Binder design against an SMP-30/Gluconolactonase/LRE-like region domain-containing protein from Verrucomicrobiota

Target sequence: MLNTDSGNVIAKIDISGDPDEIFYDSKYHRIYTLCGAGKINILDQIDPNTYAVSTKIDTKDGARTGLFVPERQALFVAIPHRGSQDAEIREYKIE

Starting minibinder: MRISVSREGNRMILTFSDGGPPPDLLYRIAAKFASAAYEESEEFRREAERRGVNIDDEAEKFRLFAELLIEAQ

The two are predicted to dock like this:
């Protein structure tokens, strides 16, 4: 887990999978990770220096990149074309 | 390639049929969508008028952004 004040890693205990992108939501003190295995992880702050996975959202295979847009409270996720899987861009509203 | 827009619950989904953009281009289009949700140029508004697209409908706005970006490649 990254400490947003100092850049030090404070805790990594509940990050599952091998995340490809990581975003910090300073409004709600949450971390969002995008995993190419088709998951978004939402990590809630347990204490000032510790975050743990509270929610997992299914995406699609290869959905490893995107952007967090605080003004919309949304993640935009890029899903690549793979065989019968069409390419997509998805807006996931996060409250 | 055909671009369609749909919703599933609170999610907006743009789907690129018939192959879609390569992964790097797909990410660049997503990045433009993220910024375009907060930026509308005079040129974009004029093009929407020419095509008869209602940019107050966010789904139609995103589809137009996607179409214009693809056409510019």
């Amino acid at each position: 887990m990254l400490n947003t004040d100092s850049g030090n890693v404070i805790a990594k205990i509940d990050i599952s999978g091998d995340p490809d992108e990581i975003f910090y939501d300073s409004k709600y003190h949450r971390i969002y990770t995008l995993c190419g295995a088709g998951k978004i992880n939402i990590l809630d702050q347990i204490d000032p220096n510790t975050y743990a996975v509270s929610t997992k959202i299914d995406t699609k295979d290869g959905a490893r990149t995107g952007l967090f847009v605080p003004e919309r409270q949304a993640l935009f996720v890029a899903i690549p074309h793979r065989g019968s899987q069409d390419a997509e861009i998805r807006e996931y509203k996060i409250e | 390639m055909r671009i369609s827009v749909s919703r599933e619950g609170n999610r907006m989904i743009l789907t690129f049929s018939d192959g879609g953009p390569p992964p790097d281009l797909l990410y660049r289009i997503a990045a433009k969508f993220a910024s375009a949700a907060y930026e509308e140029s005079e040129e974009f508004r004029r093009e929407a008028e020419r095509r008869g697209v209602n940019i107050d409908d966010e789904a139609e706005k995103f589809r137009l952004f996607a179409e214009l970006l693809i056409e510019a490649q």

All structures and binding effects described here are computed predictions, not measurements.

What happens when the starting binder takes Leu14 to Asn and Ala30 to Glu, given that Leu14 pairs its backbone with target Ile89 and Ala30 rests against the same residue? The variant is a far poorer predicted binder, and the start remains the running best. No reliable complex emerges, perhaps because both substitutions put polar groups beside a hydrophobic side chain.

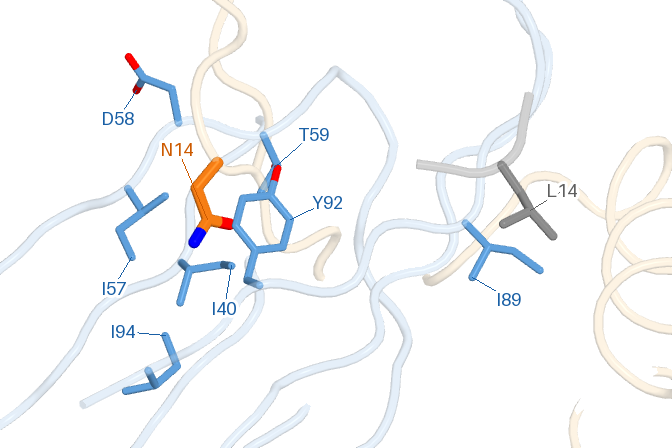
Leu14 to Asn near target Ile89 and Tyr92, with the old side chain gray, the new one orange and target residues blue. Here and below, any dashes link polar atoms that lie close in one sampled model; a bond that most other predictions lack is treated as absent in the text.

How does the binder fare with Phe16 to Met and Leu26 to Trp, where the strand residue Phe16 lies against target Ala87, Glu88 and Ile89, and the helix residue Leu26 meets target Ala78, Ile79, Ala87 and Ile89? The pair is expected to hurt badly, leaving the binding position uncertain. Both new residues are nonpolar, so shape may be the trouble: Met lacks the flat ring, and Trp is much bulkier than Leu.

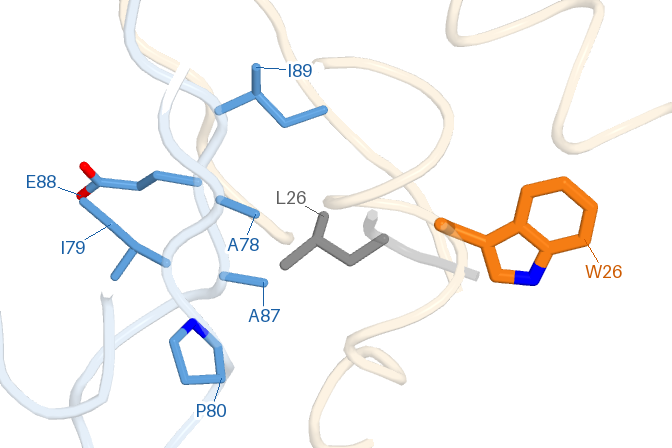
Leu26 to Trp near target Ala78, Ile79, Ala87 and Ile89.

What about Leu26 to Asp, Tyr27 to Ile and Ala34 to Tyr, all in the first helix, where Leu26 covers the patch around target Ile89, Tyr27 touches target Thr65 and Gly66, and Ala34 touches target Leu67 and Phe76? This variant comes out far behind in the prediction, with no dependable placement. Burying a charge at 26 or crowding a ring into 34 could be responsible.

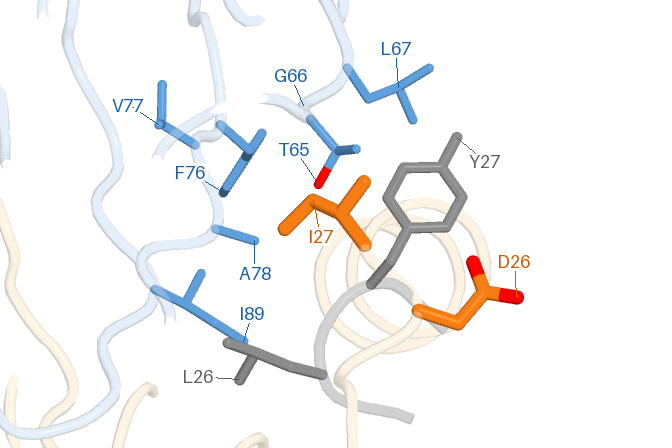
Tyr27 to Ile and Leu26 to Asp near target Thr65, Gly66, Ala78 and Ile89.

Do Pro23 to Asp, in the first helix, and Ala37 to Gly, in the following loop, matter when neither old residue steadily contacts the target? Together they are predicted to be helpful, and both carry into the new running best. Asp23 only grazes target Pro80, and Gly37 makes no lasting contact. Elsewhere, binder Asn10 gains hydrogen bonds to the backbone of target Lys93, and Tyr27 shifts from target Gly66 to Ala78. The benefit may come indirectly, from how the binder settles.

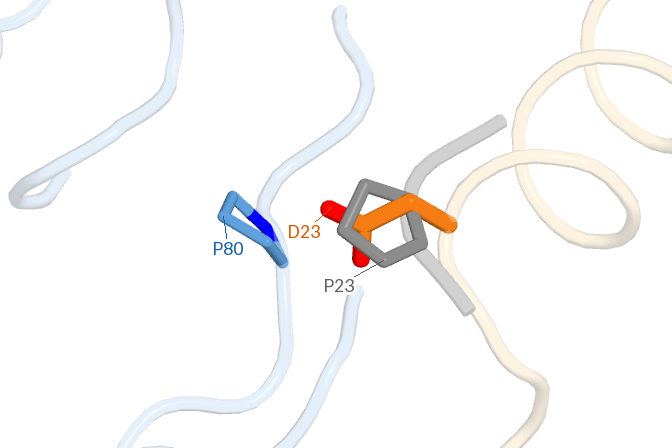
Pro23 to Asp near target Pro80.

What follows from Ile29 to Met, Ala30 to Gln and Ala31 to Val, when the first two helix residues lean on target Ile89 and the third just brushes target Leu67? The result is a much poorer predicted binder without a credible docked arrangement. Polar Gln may suit this hydrophobic surface poorly, though the other substitutions could contribute.

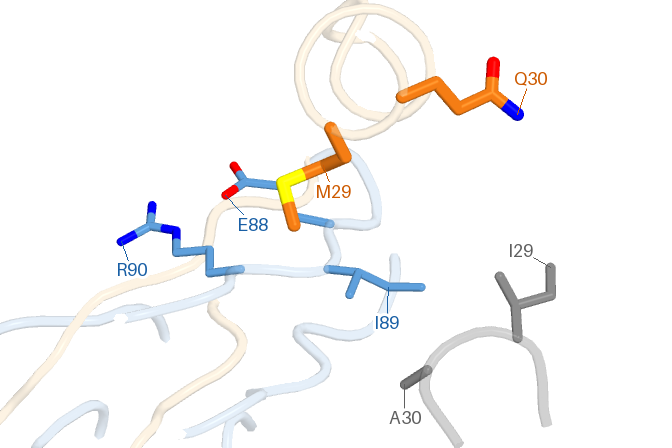
Ile29 to Met and Ala30 to Gln near target Glu88, Ile89 and Arg90.

How about Ala30 to Leu with Ile70 to Val, where Ala30 touches target Ile89 and Ile70, in the third helix, has no steady target contact? The variant comes out ahead in the prediction and becomes the running best, keeping both substitutions. Leu30 reaches target Thr65, Gly66, Phe76 and Val77 as well as Ile89, while Val70 stays off the interface. Binder Gly19 loses its hydrogen bond to target His81. Filling spare room with a nonpolar side chain is the likely gain, although Leu30 is not tested alone.

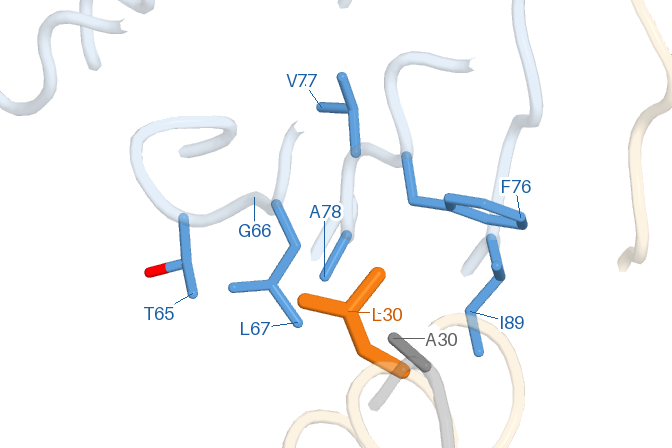
Ala30 to Leu among target Thr65, Gly66, Phe76, Val77 and Ile89.

Where do Pro21 to Glu, Leu26 to Ile and Ala34 to Val lead, given that the loop residue Pro21 skims target Ala87, Leu26 meets target Ala78, Ala87 and Ile89, and Ala34 touches target Leu67? They are predicted to be very harmful. Glu21 grazes target His81 and Val34 adds target Val69 and Phe76, but Ile26 retains only Ile89. Binder Leu30 also loses target Thr65 and Gly66, and Asn10 loses its backbone pairing with target Lys93. Ile and Val branch close to the backbone, which may change how the helix sits.

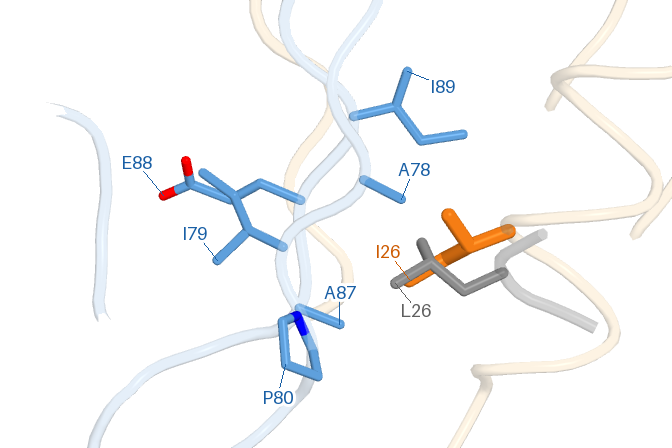
Leu26 to Ile near target Ala78, Ala87 and Ile89.

What is the effect of Asn10 to Asp and Thr15 to Arg, when the loop residue Asn10 hydrogen-bonds to the backbone of target Lys93 and the strand residue Thr15 lies against target Asp86? They are expected to hurt a great deal. Neither new residue holds a target contact, despite the apparent chance to pair opposite charges. Asp lacks the amide hydrogen-bond donor of Asn, and long, flexible Arg may not reproduce the close fit of Thr.

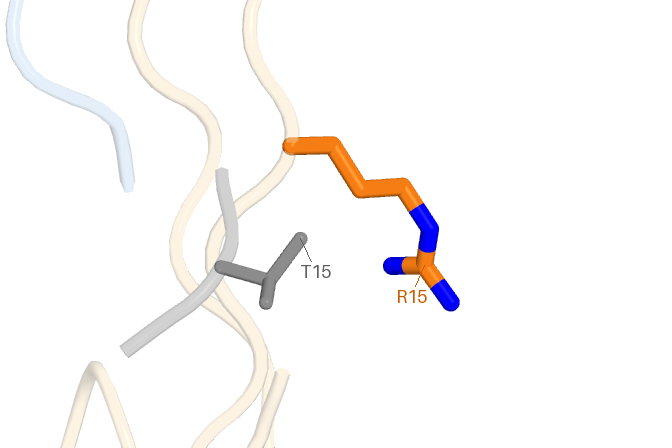
Thr15 to Arg on the binder, drawn without target residues.

How do Leu14 to Ile, Phe16 to Lys and Phe33 to Leu play out, where all three old residues contact target Ile89, Phe16 also pairs with target Ala87, and the helix residue Phe33 also meets target Phe76 and Arg72? The variant falls far behind in the prediction and has no trustworthy bound structure. Lys16 is the most drastic change, plausibly putting charge where a nonpolar ring fits, but the three effects cannot be separated.

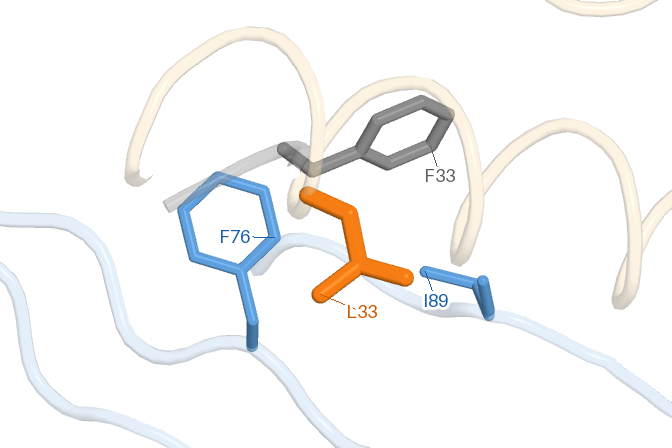
Phe33 to Leu near target Phe76 and Ile89.

What comes of Phe16 to Arg and Ile29 to Trp, with Phe16 lying along target Ala87, Glu88 and Ile89, and Ile29 resting on that same Ile89? This is a far poorer predicted binder, and its placement is unresolved. Arg may fail to replace the ring's packing even with acidic target residues nearby, and Trp may overcrowd the area around Ile89.

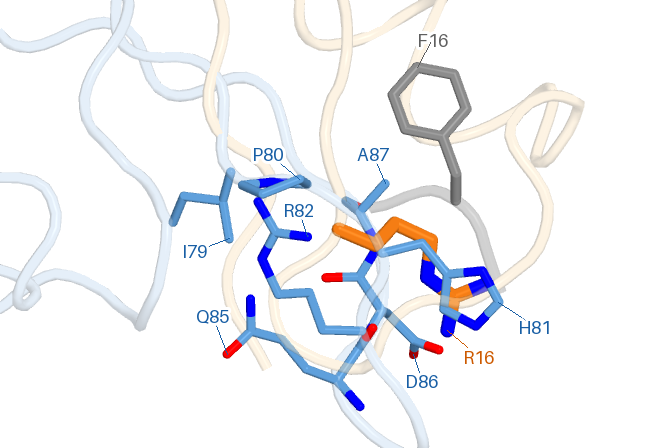
Phe16 to Arg near target His81, Asp86 and Ala87.

What do Pro21 to Phe and Phe62 to Glu do, given that Pro21 only brushes target Ala87 and Phe62, in the third helix, lies against target Glu91? The prediction puts this variant well behind, by a large margin, with no convincing complex. Glu62 could repel target Glu91, and losing rigid Pro21 could loosen the loop between the binder's strand and helix.

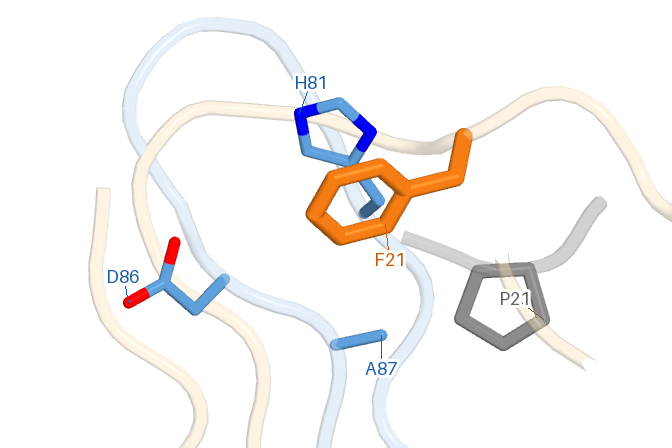
Pro21 to Phe near target His81, Asp86 and Ala87.

What if Leu14 to Arg joins Ser35 to Lys, where Leu14 meets target Ile89 through both backbone pairing and packing, and the helix residue Ser35 lightly touches target Arg72? The combination is predicted to be severely harmful, and no reliable binding position is found. Arg14 would put charge beside hydrophobic Ile89, while Lys35 could be repelled by Arg72.

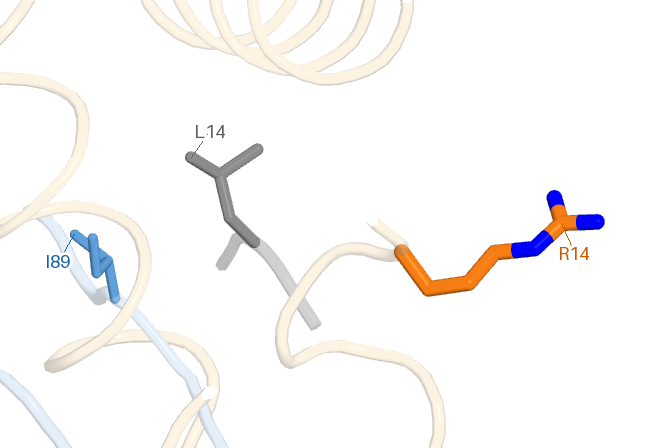
Leu14 to Arg beside target Ile89.

How does the binder respond to Tyr27 to Glu, Phe33 to Ile and Ala36 to Gly, when Tyr27 touches target Thr65 and Ala78, Phe33 meets target Phe76 and Ile89 and hydrogen-bonds through its backbone to target Arg72, and the loop residue Ala36 has no steady contact? It becomes a better predicted binder, and all three substitutions enter the running best. Glu27 hydrogen-bonds to Thr65, Ile33 keeps only light contact with its three partners, and Gly36 grazes Arg72. The new hydrogen bond and a more flexible loop may outweigh the lost packing, but no substitution can be credited individually.

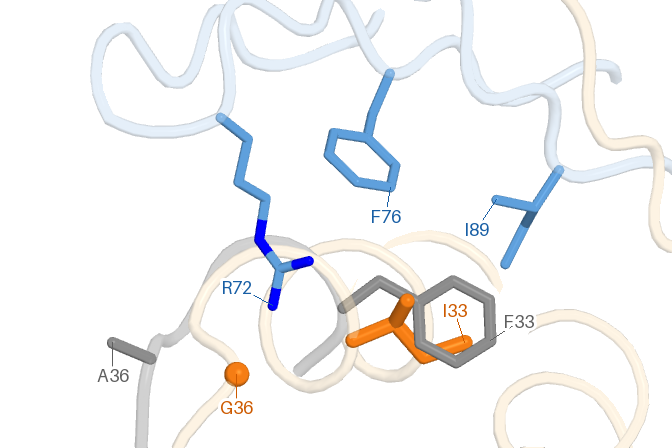
Phe33 to Ile and Ala36 to Gly near target Arg72, Phe76 and Ile89.

What about the loop substitutions Asp18 to His and Glu39 to Tyr, where Asp18 skims target Asp86 and Glu39 forms a salt bridge with target Arg72? They are expected to hurt, so neither is kept. His18 has no steady contact, and Tyr39 lies against Arg72 without the charge pairing. The lost salt bridge is a likely cost.

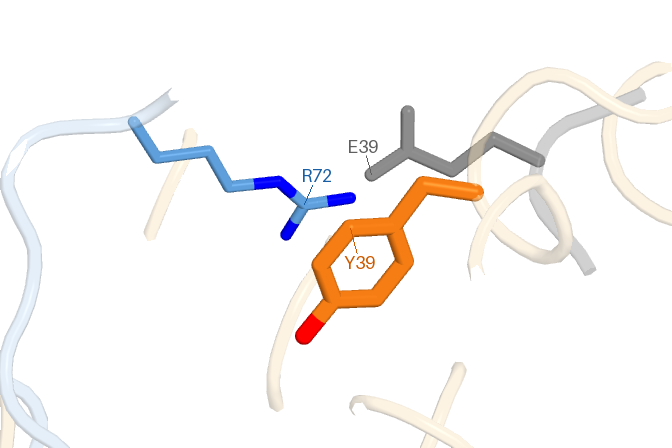
Glu39 to Tyr beside target Arg72.

What happens with Phe16 to Gln, Leu30 to Ile and Ala34 to Leu, given that Phe16 lines target Ala87 to Ile89, Leu30 spans target Gly66, Leu67, Phe76, Val77, Ala78 and Ile89, and Ala34 touches target Phe76 and hydrogen-bonds through its backbone to target Arg72? The variant is a much poorer predicted binder, lacking any dependable docked structure. Gln removes the ring, Ile reshapes a central contact, and Leu may be too large for 34; any of these could matter.

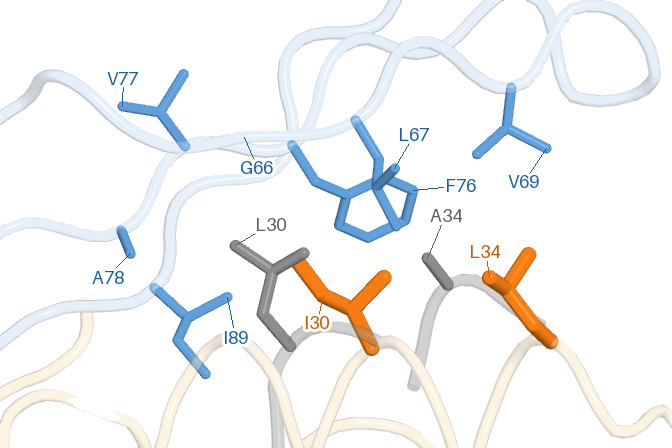
Leu30 to Ile and Ala34 to Leu near target Leu67, Phe76, Val77 and Ile89.

How do Ala34 to Glu and Gly36 to Leu fare, where Ala34 meets target Phe76 and Arg72, and Gly36 just brushes that Arg72? They come out behind in the prediction and are dropped. Glu34 lies against target Leu67 instead of pairing with Arg72, and Leu36 has no steady contact. Binder Glu27 also loses its hydrogen bond to target Thr65, suggesting that larger residues here shift the helix.

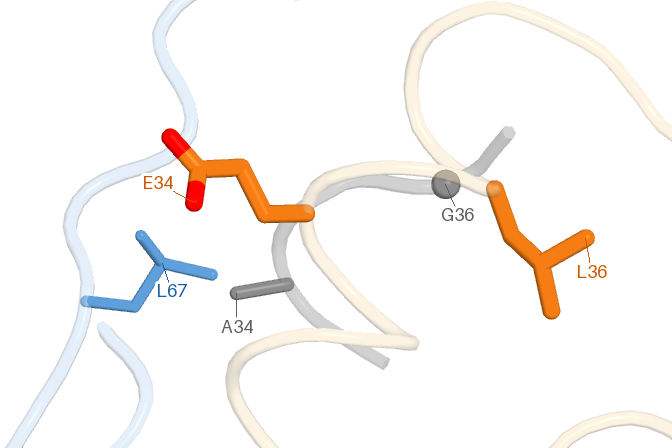
Ala34 to Glu and Gly36 to Leu, with target Leu67.

The best design overall carries Pro23 to Asp, Tyr27 to Glu, Ala30 to Leu, Phe33 to Ile, Ala36 to Gly, Ala37 to Gly and Ile70 to Val. It is a far better predicted binder than the start, with a confidently modelled interface.

Final sequence: MRISVSREGNRMILTFSDGGPPDDLLERILAKIASGGYEESEEFRREAERRGVNIDDEAEKFRLFAELLVEAQ

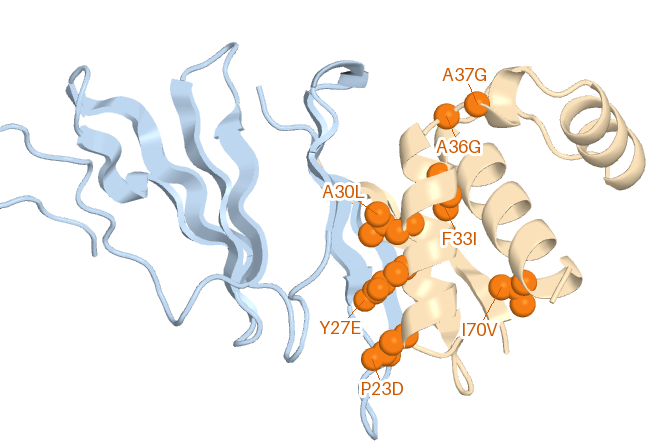
The final complex, with the target pale blue, the binder pale orange and side chains that differ from the start as orange spheres.

The predictions favor a binder that pairs a strand with the target and lays a helix over the neighboring hydrophobic surface. Binder Asn10, Met12, Leu14 and Phe16 make backbone hydrogen bonds with target Lys93, Glu91, Ile89 and Ala87, respectively. Nonpolar Leu14, Phe16, Leu26, Ile29 and Leu30 surround target Ile89, with Leu30 and Phe62 also covering target Phe76. At the margins, the favored design has Glu27 hydrogen-bonding to target Thr65, Glu39 pairing with target Arg72, and small residues at 34, 36 and 37.

The predictions disfavor polar or charged side chains in the cluster around target Ile89, Trp at binder 26 or 29, and anything tried that is larger than Ala at 34. Even Leu to Ile at 14, 26 or 30 appears only in much poorer predicted binders, so shape seems to matter alongside hydrophobicity. Because every variant combines substitutions, each of these preferences is an inference.